Editing a minibinder against a DNA polymerase

The binder covered a patch of a DNA polymerase where a short strand and neighboring helices presented aromatic and aliphatic side chains, bordered by charged residues and loops. The binder, 82 residues long, met this surface with two helices and the loop that followed them.

Target sequence: MSDIESNGLLYEVTKLHCGTVINPFLLEEYLYEPGNDQAYLAHLARQGVVVGHNFKGYDLLTLRKLFGFVYSSFCFDTLVLSRLTNPERKIHNLESYGRQFGFPKIHYETDWQTYDADMGKYCRQDGRLNAYLFLYQIIRAGWCEWFGSTKPECERLMKALKAGDIKVIQ

Starting binder: MSKESKKEKENRLQRERLHILNDIASEKLQELDENYPDISHEEAVRETKRIFHEANDEVLEITGEPVRYSPIPQYREYLASQ

Modelled complex:
Amino acid sequence: MSDIESNGLLYEVTKLHCGTVINPFLLEEYLYEPGNDQAYLAHLARQGVVVGHNFKGYDLLTLRKLFGFVYSSFCFDTLVLSRLTNPERKIHNLESYGRQFGFPKIHYETDWQTYDADMGKYCRQDGRLNAYLFLYQIIRAGWCEWFGSTKPECERLMKALKAGDIKVIQ
Amino acid sequence: MSKESKKEKENRLQRERLHILNDIASEKLQELDENYPDISHEEAVRETKRIFHEANDEVLEITGEPVRYSPIPQYREYLASQ
């Protein structure tokens, strides 16, 4: 799972503030803060599959604009999965799912111009919610075995993500 | 443990087909959204289901097998109505 925070909409963005990577099956989380952009891009580049929510529609375009980064492997989009597994849903965005799940929110208000540690906490919480949503989707679709897991194990991982019981790796 | 079992291979192939489906469908869904911004909810649902059916036909052509997702009642109902 990957998610980013930046200083603006795609047409005006000039700076990446942070990027997160989560392996939901190992409950491991990485946060890349300002000054570590190349390490973040290197982490993404070595992945065979990256999962995100609307990742192609914003995140990858932003990384291409800011760094010339081109992700050439598979990108698995939980927004697309939402439209496949829940086509009757009126709102498919991550915030709407967070409300449905009662997922803990980090209240964070800013003009998004400068990075601070609270923005990093917000970015990590969004990444955890996206990982939670992914596991929810594969449970509902009956795909847990395809990812080397089981429904009970995925439910356990979802509880851990929601509780914040995840190992933050440097 | 270094060798992949038949079950592990089948699971890997299913993940690969799912990733291809997701990628193809993502592009088609983007086109739908760009070309029909005023589409009604009911029609958007119908077109979304059609797009996934078409994308899965492409997965079948590319890989020899479609993505199988039997526990999704809404999609199964769409396929049955074709």

All structures were predicted, and each effect came from comparing computed interface scores, with nothing measured. Every candidate carried two binder edits and was compared with the parent, the best design up to that point.

The first candidate, Leu29Val with Val45Ala, was far inferior to the starting design by the score. Shortening residue 29, in the first helix, lost target Val80 and left only Arg83. Ala45, in the second helix, kept target Pro87 but no longer reached Glu88. Both smaller side chains probably left the surface underfilled.

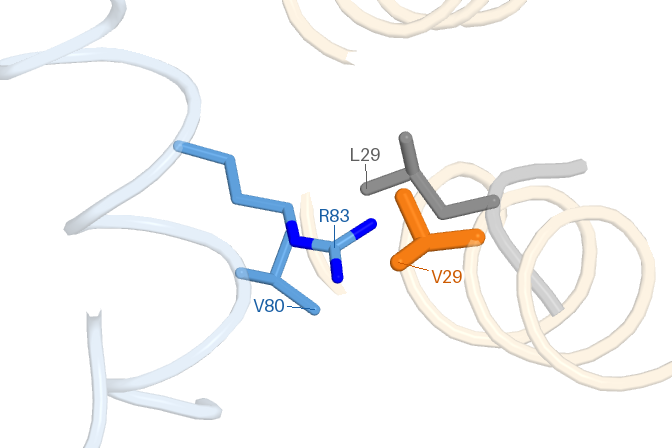
Leu29Val beside target Val80 and Arg83, with the old side chain gray, the new one orange and target residues blue. The close-ups each come from a single predicted structure, whose polar contacts are dashed; the text follows the consensus of the predictions, so the two can differ.

Thr48Tyr with Pro71Val was expected to enhance affinity, and became the parent. Thr48, in the second helix, had touched only target Arg83. Tyrosine added a hydrogen bond to it and reached Pro87 and His92, while Val71 in the loop kept proline's contact with target Ala141. The long, polar-tipped ring seemed the likelier contributor, though neither edit was tested alone.

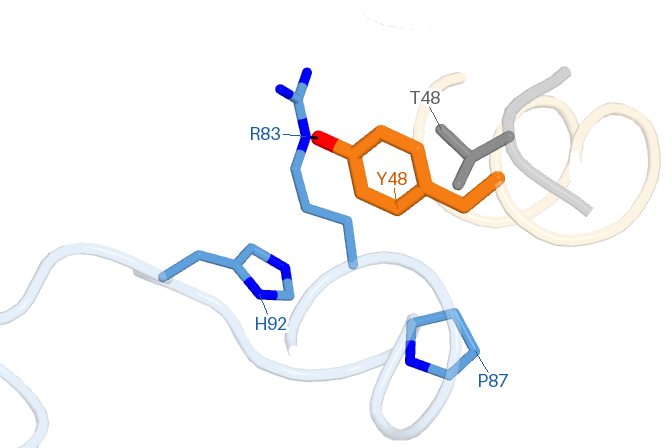
Thr48Tyr with target Arg83, Pro87 and His92.

Leu18Val with Asp23Lys, both in the first helix, made the design much less likely to bind, by the model. No reliable pose emerged. In the parent, Leu18 had nestled among target Phe76, Trp143, Trp146 and Phe147, and Asp23 had formed a salt bridge with target Lys56. Lost hydrophobic bulk, charge repulsion or both could have been responsible.

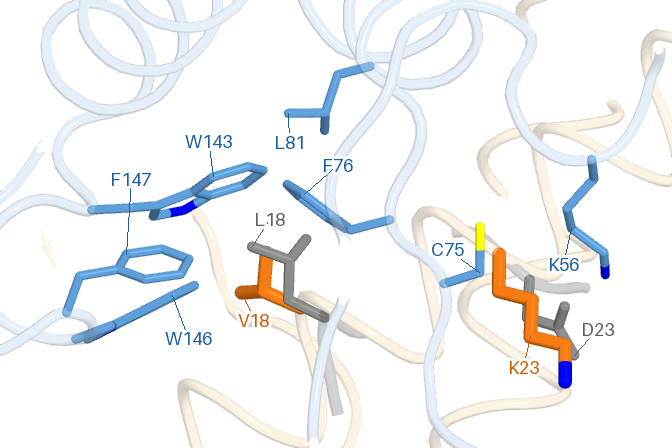
Leu18Val and Asp23Lys laid onto the parent's pose, near target Lys56, Phe76, Trp143, Trp146 and Phe147.

With Asn11Tyr and Tyr48Thr, the modelled interaction got weaker. Tyr11, early in the first helix, still lay against target Glu145 and Trp146 but lacked asparagine's hydrogen bond to the Glu145 backbone. Restoring threonine gave up the hydrogen bond to target Arg83 and the reach to Pro87 and His92, consistent with a useful role for Tyr48.

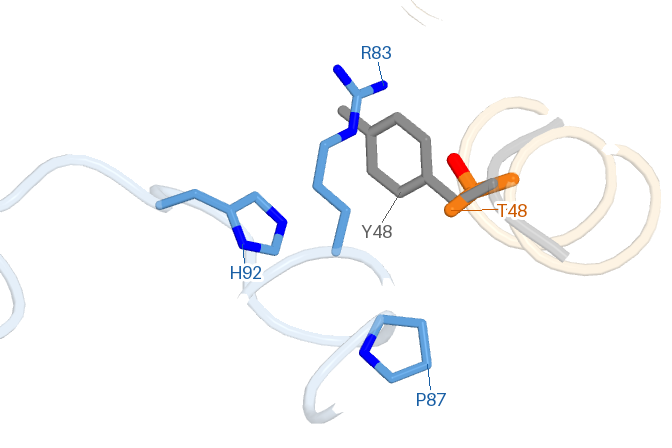
Tyr48Thr with target Arg83, Pro87 and His92.

Asn22Leu with Asp33Leu was predicted to be neutral, so the parent stayed. In the first helix, Leu22 kept target Phe76 and Val80, trading a hydrogen bond to the Asp77 backbone for contact with Leu81. Leu33 only grazed target Arg83, where aspartate had made a salt bridge. Extra nonpolar packing may have offset the lost polar bonds.

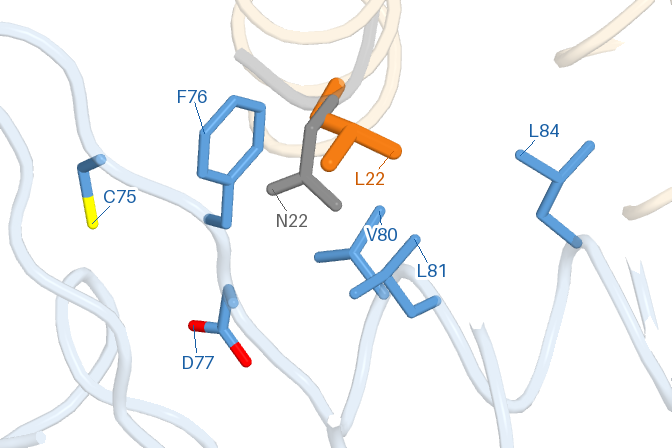
Asn22Leu among target Phe76, Asp77, Val80 and Leu81.

Lys7Met with Asp23Leu also left predicted affinity about the same and was not kept. Met7, near the binder's N-terminus, made no lasting contact in place of lysine's salt bridge to target Glu145. Leu23 rested against target Lys56 without pairing with its charge. Neither salt bridge appeared essential.

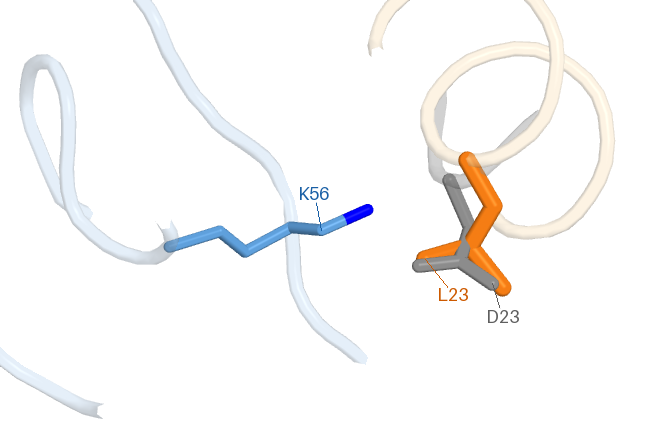
Asp23Leu beside target Lys56.

Lys7Tyr with Leu18Lys was predicted to be severely deleterious. The model could not place this binder with confidence. Removing the salt bridge to target Glu145 had just been tolerated, so suspicion fell on Lys18, which would bring a charge into the aromatic cluster that leucine had occupied.

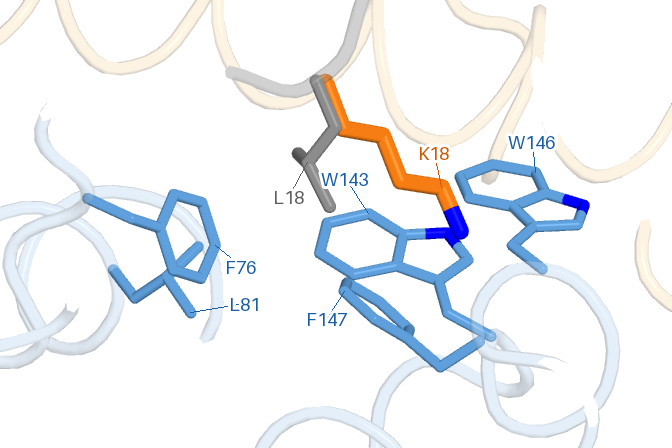
Leu18Lys laid onto the parent's pose, among target Phe76, Leu81, Trp143, Trp146 and Phe147.

The candidate carrying Asn22Met and Tyr69Phe was superior by the score and became the new parent. Met22 lost the backbone hydrogen bond but stretched across target Phe74, Phe76, Asp77 and Val80. In the loop, Tyr69 had held no stable contact in the parent, whereas phenylalanine settled against target Thr85 and Trp143. Neighboring Ser70 gained a backbone hydrogen bond to target Ala141. Both edits plausibly suited this nonpolar surface, and their contributions could not be separated.

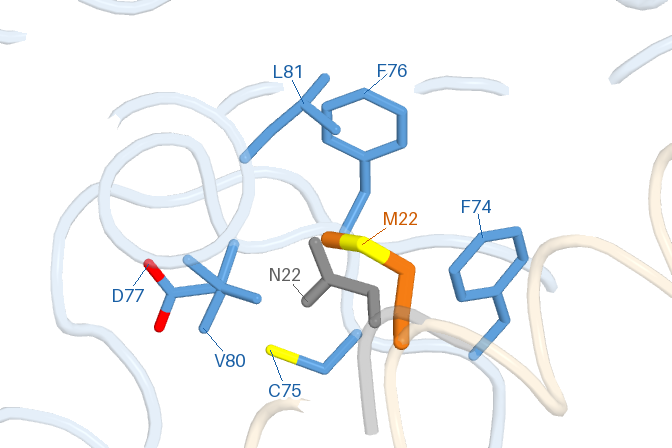
Asn22Met with target Phe74, Phe76, Asp77 and Val80.

Ser26Ile with Leu29Trp was expected to reduce affinity sharply. Ser26, in the first helix, had only brushed target Lys56 and Val80. Ile26 packed against Val80, and Trp29 kept leucine's partners, Val80 and Arg83. However, the pose shifted, and binder Leu18 and Met22 lost target Phe74, suggesting too much bulk on this helix face.

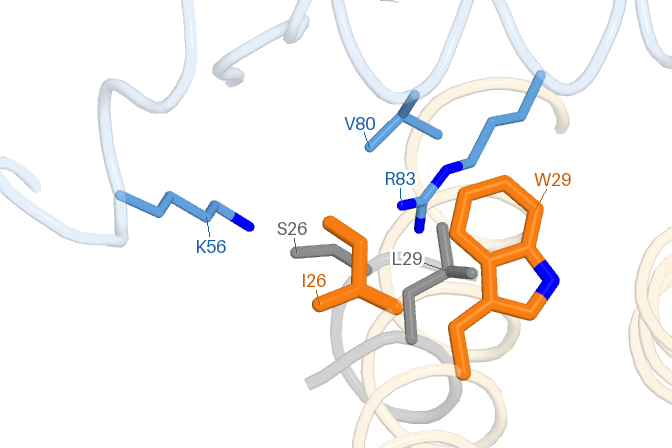
Leu29Trp and Ser26Ile with target Lys56, Val80 and Arg83.

The modelled interaction became much weaker with Asp33Gly and Phe69Leu. Glycine removed the salt bridge to target Arg83, and Leu69 touched target Leu84 in place of Thr85 and Trp143. Since an earlier candidate had tolerated losing that bridge, the missing ring or glycine's tendency to loosen helices seemed more likely causes.

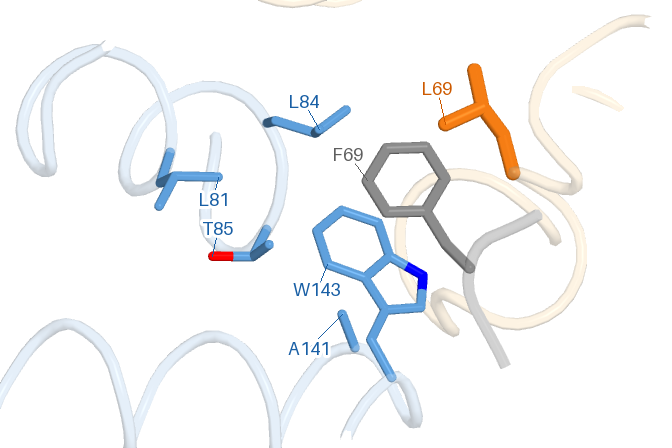
Phe69Leu with target Leu84, Thr85 and Trp143.

Phe69Trp with Ser70Met was inferior by the score. The larger ring kept target Trp143 but exchanged Thr85 for Ala141. Met70 retained the backbone-to-backbone bond with Ala141 while losing serine's additional hydrogen bonds to the backbone of target Ala141 and Gly142. The loop may have fitted less well with two bulkier residues.

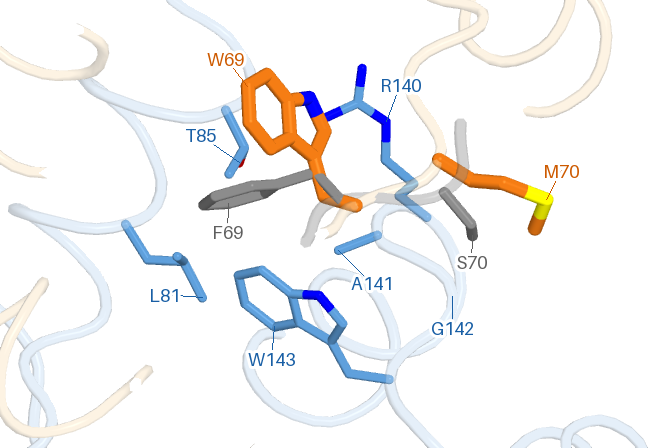
Phe69Trp and Ser70Met with target Thr85, Ala141, Gly142 and Trp143.

Leu29Ile with His41Phe left the design about as likely to bind, by the model, and the parent stood. Isoleucine, the same size as leucine, preserved contact with target Val80 and Arg83. Phe41, in the second helix, still lay against target Glu88 and Lys90, so histidine's hydrogen bond to the Glu88 backbone seemed dispensable.

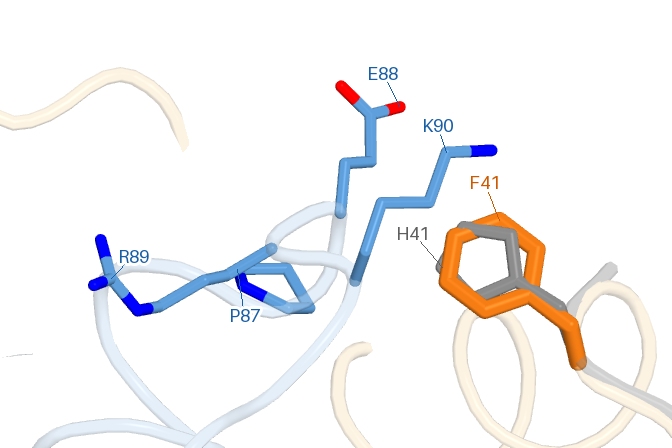
His41Phe beside target Glu88 and Lys90.

Ser26Arg with Arg68Gln was predicted to be deleterious. Arg26 gained packing against target Lys56 and Val80 but put two positive charges close together. In the loop, Gln68 kept the backbone hydrogen bond to target Trp143. As with isoleucine at position 26, the binder's Leu18 and Met22 lost target Phe74, so crowding may have mattered alongside charge.

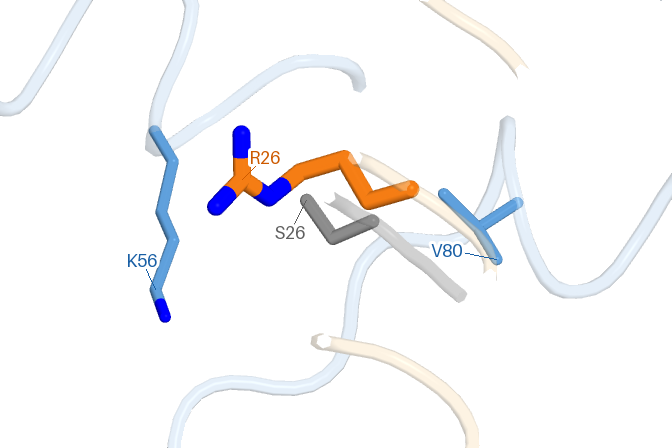
Ser26Arg with target Lys56 and Val80.

Tyr48Phe with Ser70Leu was expected to reduce affinity. Phe48 still packed against target Arg83 and Pro87 but had no hydroxyl to bond with the arginine. Leu70 lost all of serine's hydrogen bonds to target Ala141 and Gly142. Either loss could have explained the decline.

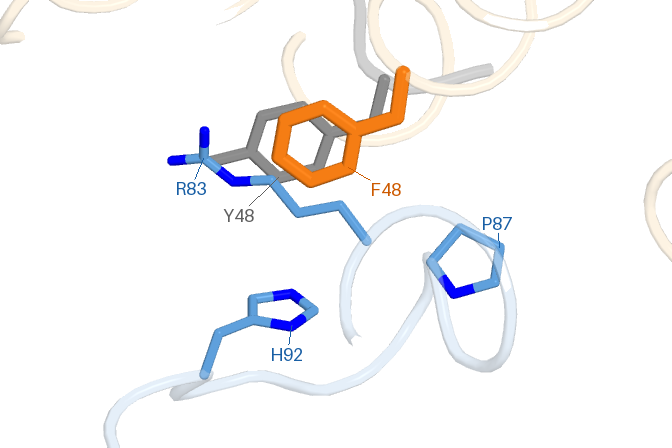
Tyr48Phe with target Arg83, Pro87 and His92.

For Arg15Lys with Phe52Met, the modelled interaction was essentially unchanged, and neither edit was retained. Lys15, in the first helix, gave up arginine's packing and hydrogen bond with target Trp146, but kept Phe147 and gained Phe74, perhaps an even trade. In the second helix, Met52 covered target Leu84 as phenylalanine had.

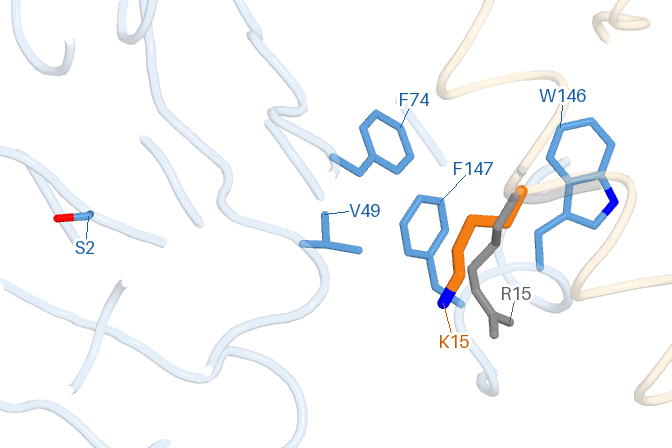
Arg15Lys with target Phe74, Trp146 and Phe147.

Ala25Asp with Phe69Lys made binding far less likely, by the model. Ala25, in the first helix, had sat against target Leu84, whereas aspartate only skimmed Leu84 and Val80. Lys69 found no stable partner to replace target Thr85 and Trp143. Both edits put charges at nonpolar contacts, where shedding water was probably costly.

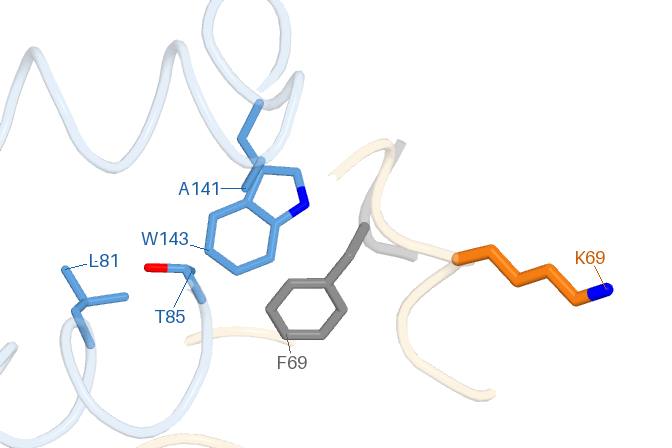
Phe69Lys with target Leu81, Thr85, Ala141 and Trp143.

The best design therefore carried Asn22Met, Thr48Tyr, Tyr69Phe and Pro71Val. It was far superior to the start by the score, with a confidently predicted interface.

Final binder: MSKESKKEKENRLQRERLHILMDIASEKLQELDENYPDISHEEAVREYKRIFHEANDEVLEITGEPVRFSVIPQYREYLASQ

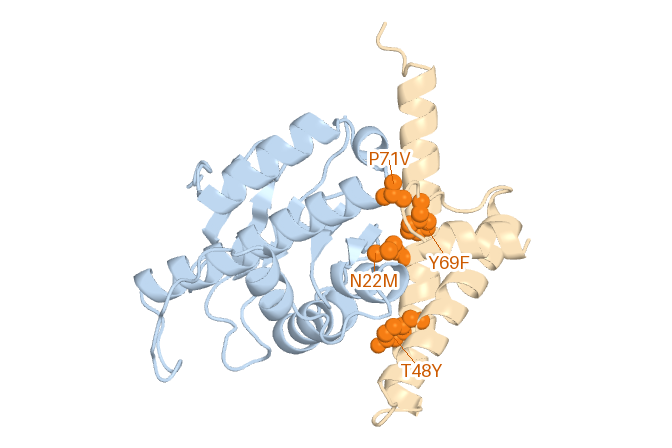
The final complex, with the target pale blue, the binder pale orange and side chains that differ from the start as orange spheres.

Although the paired edits left individual effects uncertain, the predictions favored a well-fitted hydrophobic center. On the binder, that meant Leu18 and Met22 against the target's aromatic cluster, a leucine-sized residue at 29 over target Val80, and Phe69 against target Thr85 and Trp143. They also favored hydroxyl-bearing residues at the edges, with Tyr48 bonding to target Arg83 and Ser70 to the backbone of target Ala141 and Gly142. Binder positions 15, 41 and 52 tolerated similar side chains, and individual salt bridges appeared replaceable. The predictions argued against charges at binder positions 18, 25 and 69, positive residues near target Lys56, extra bulk at 26, and trimming the side chains at 18, 29 and 45.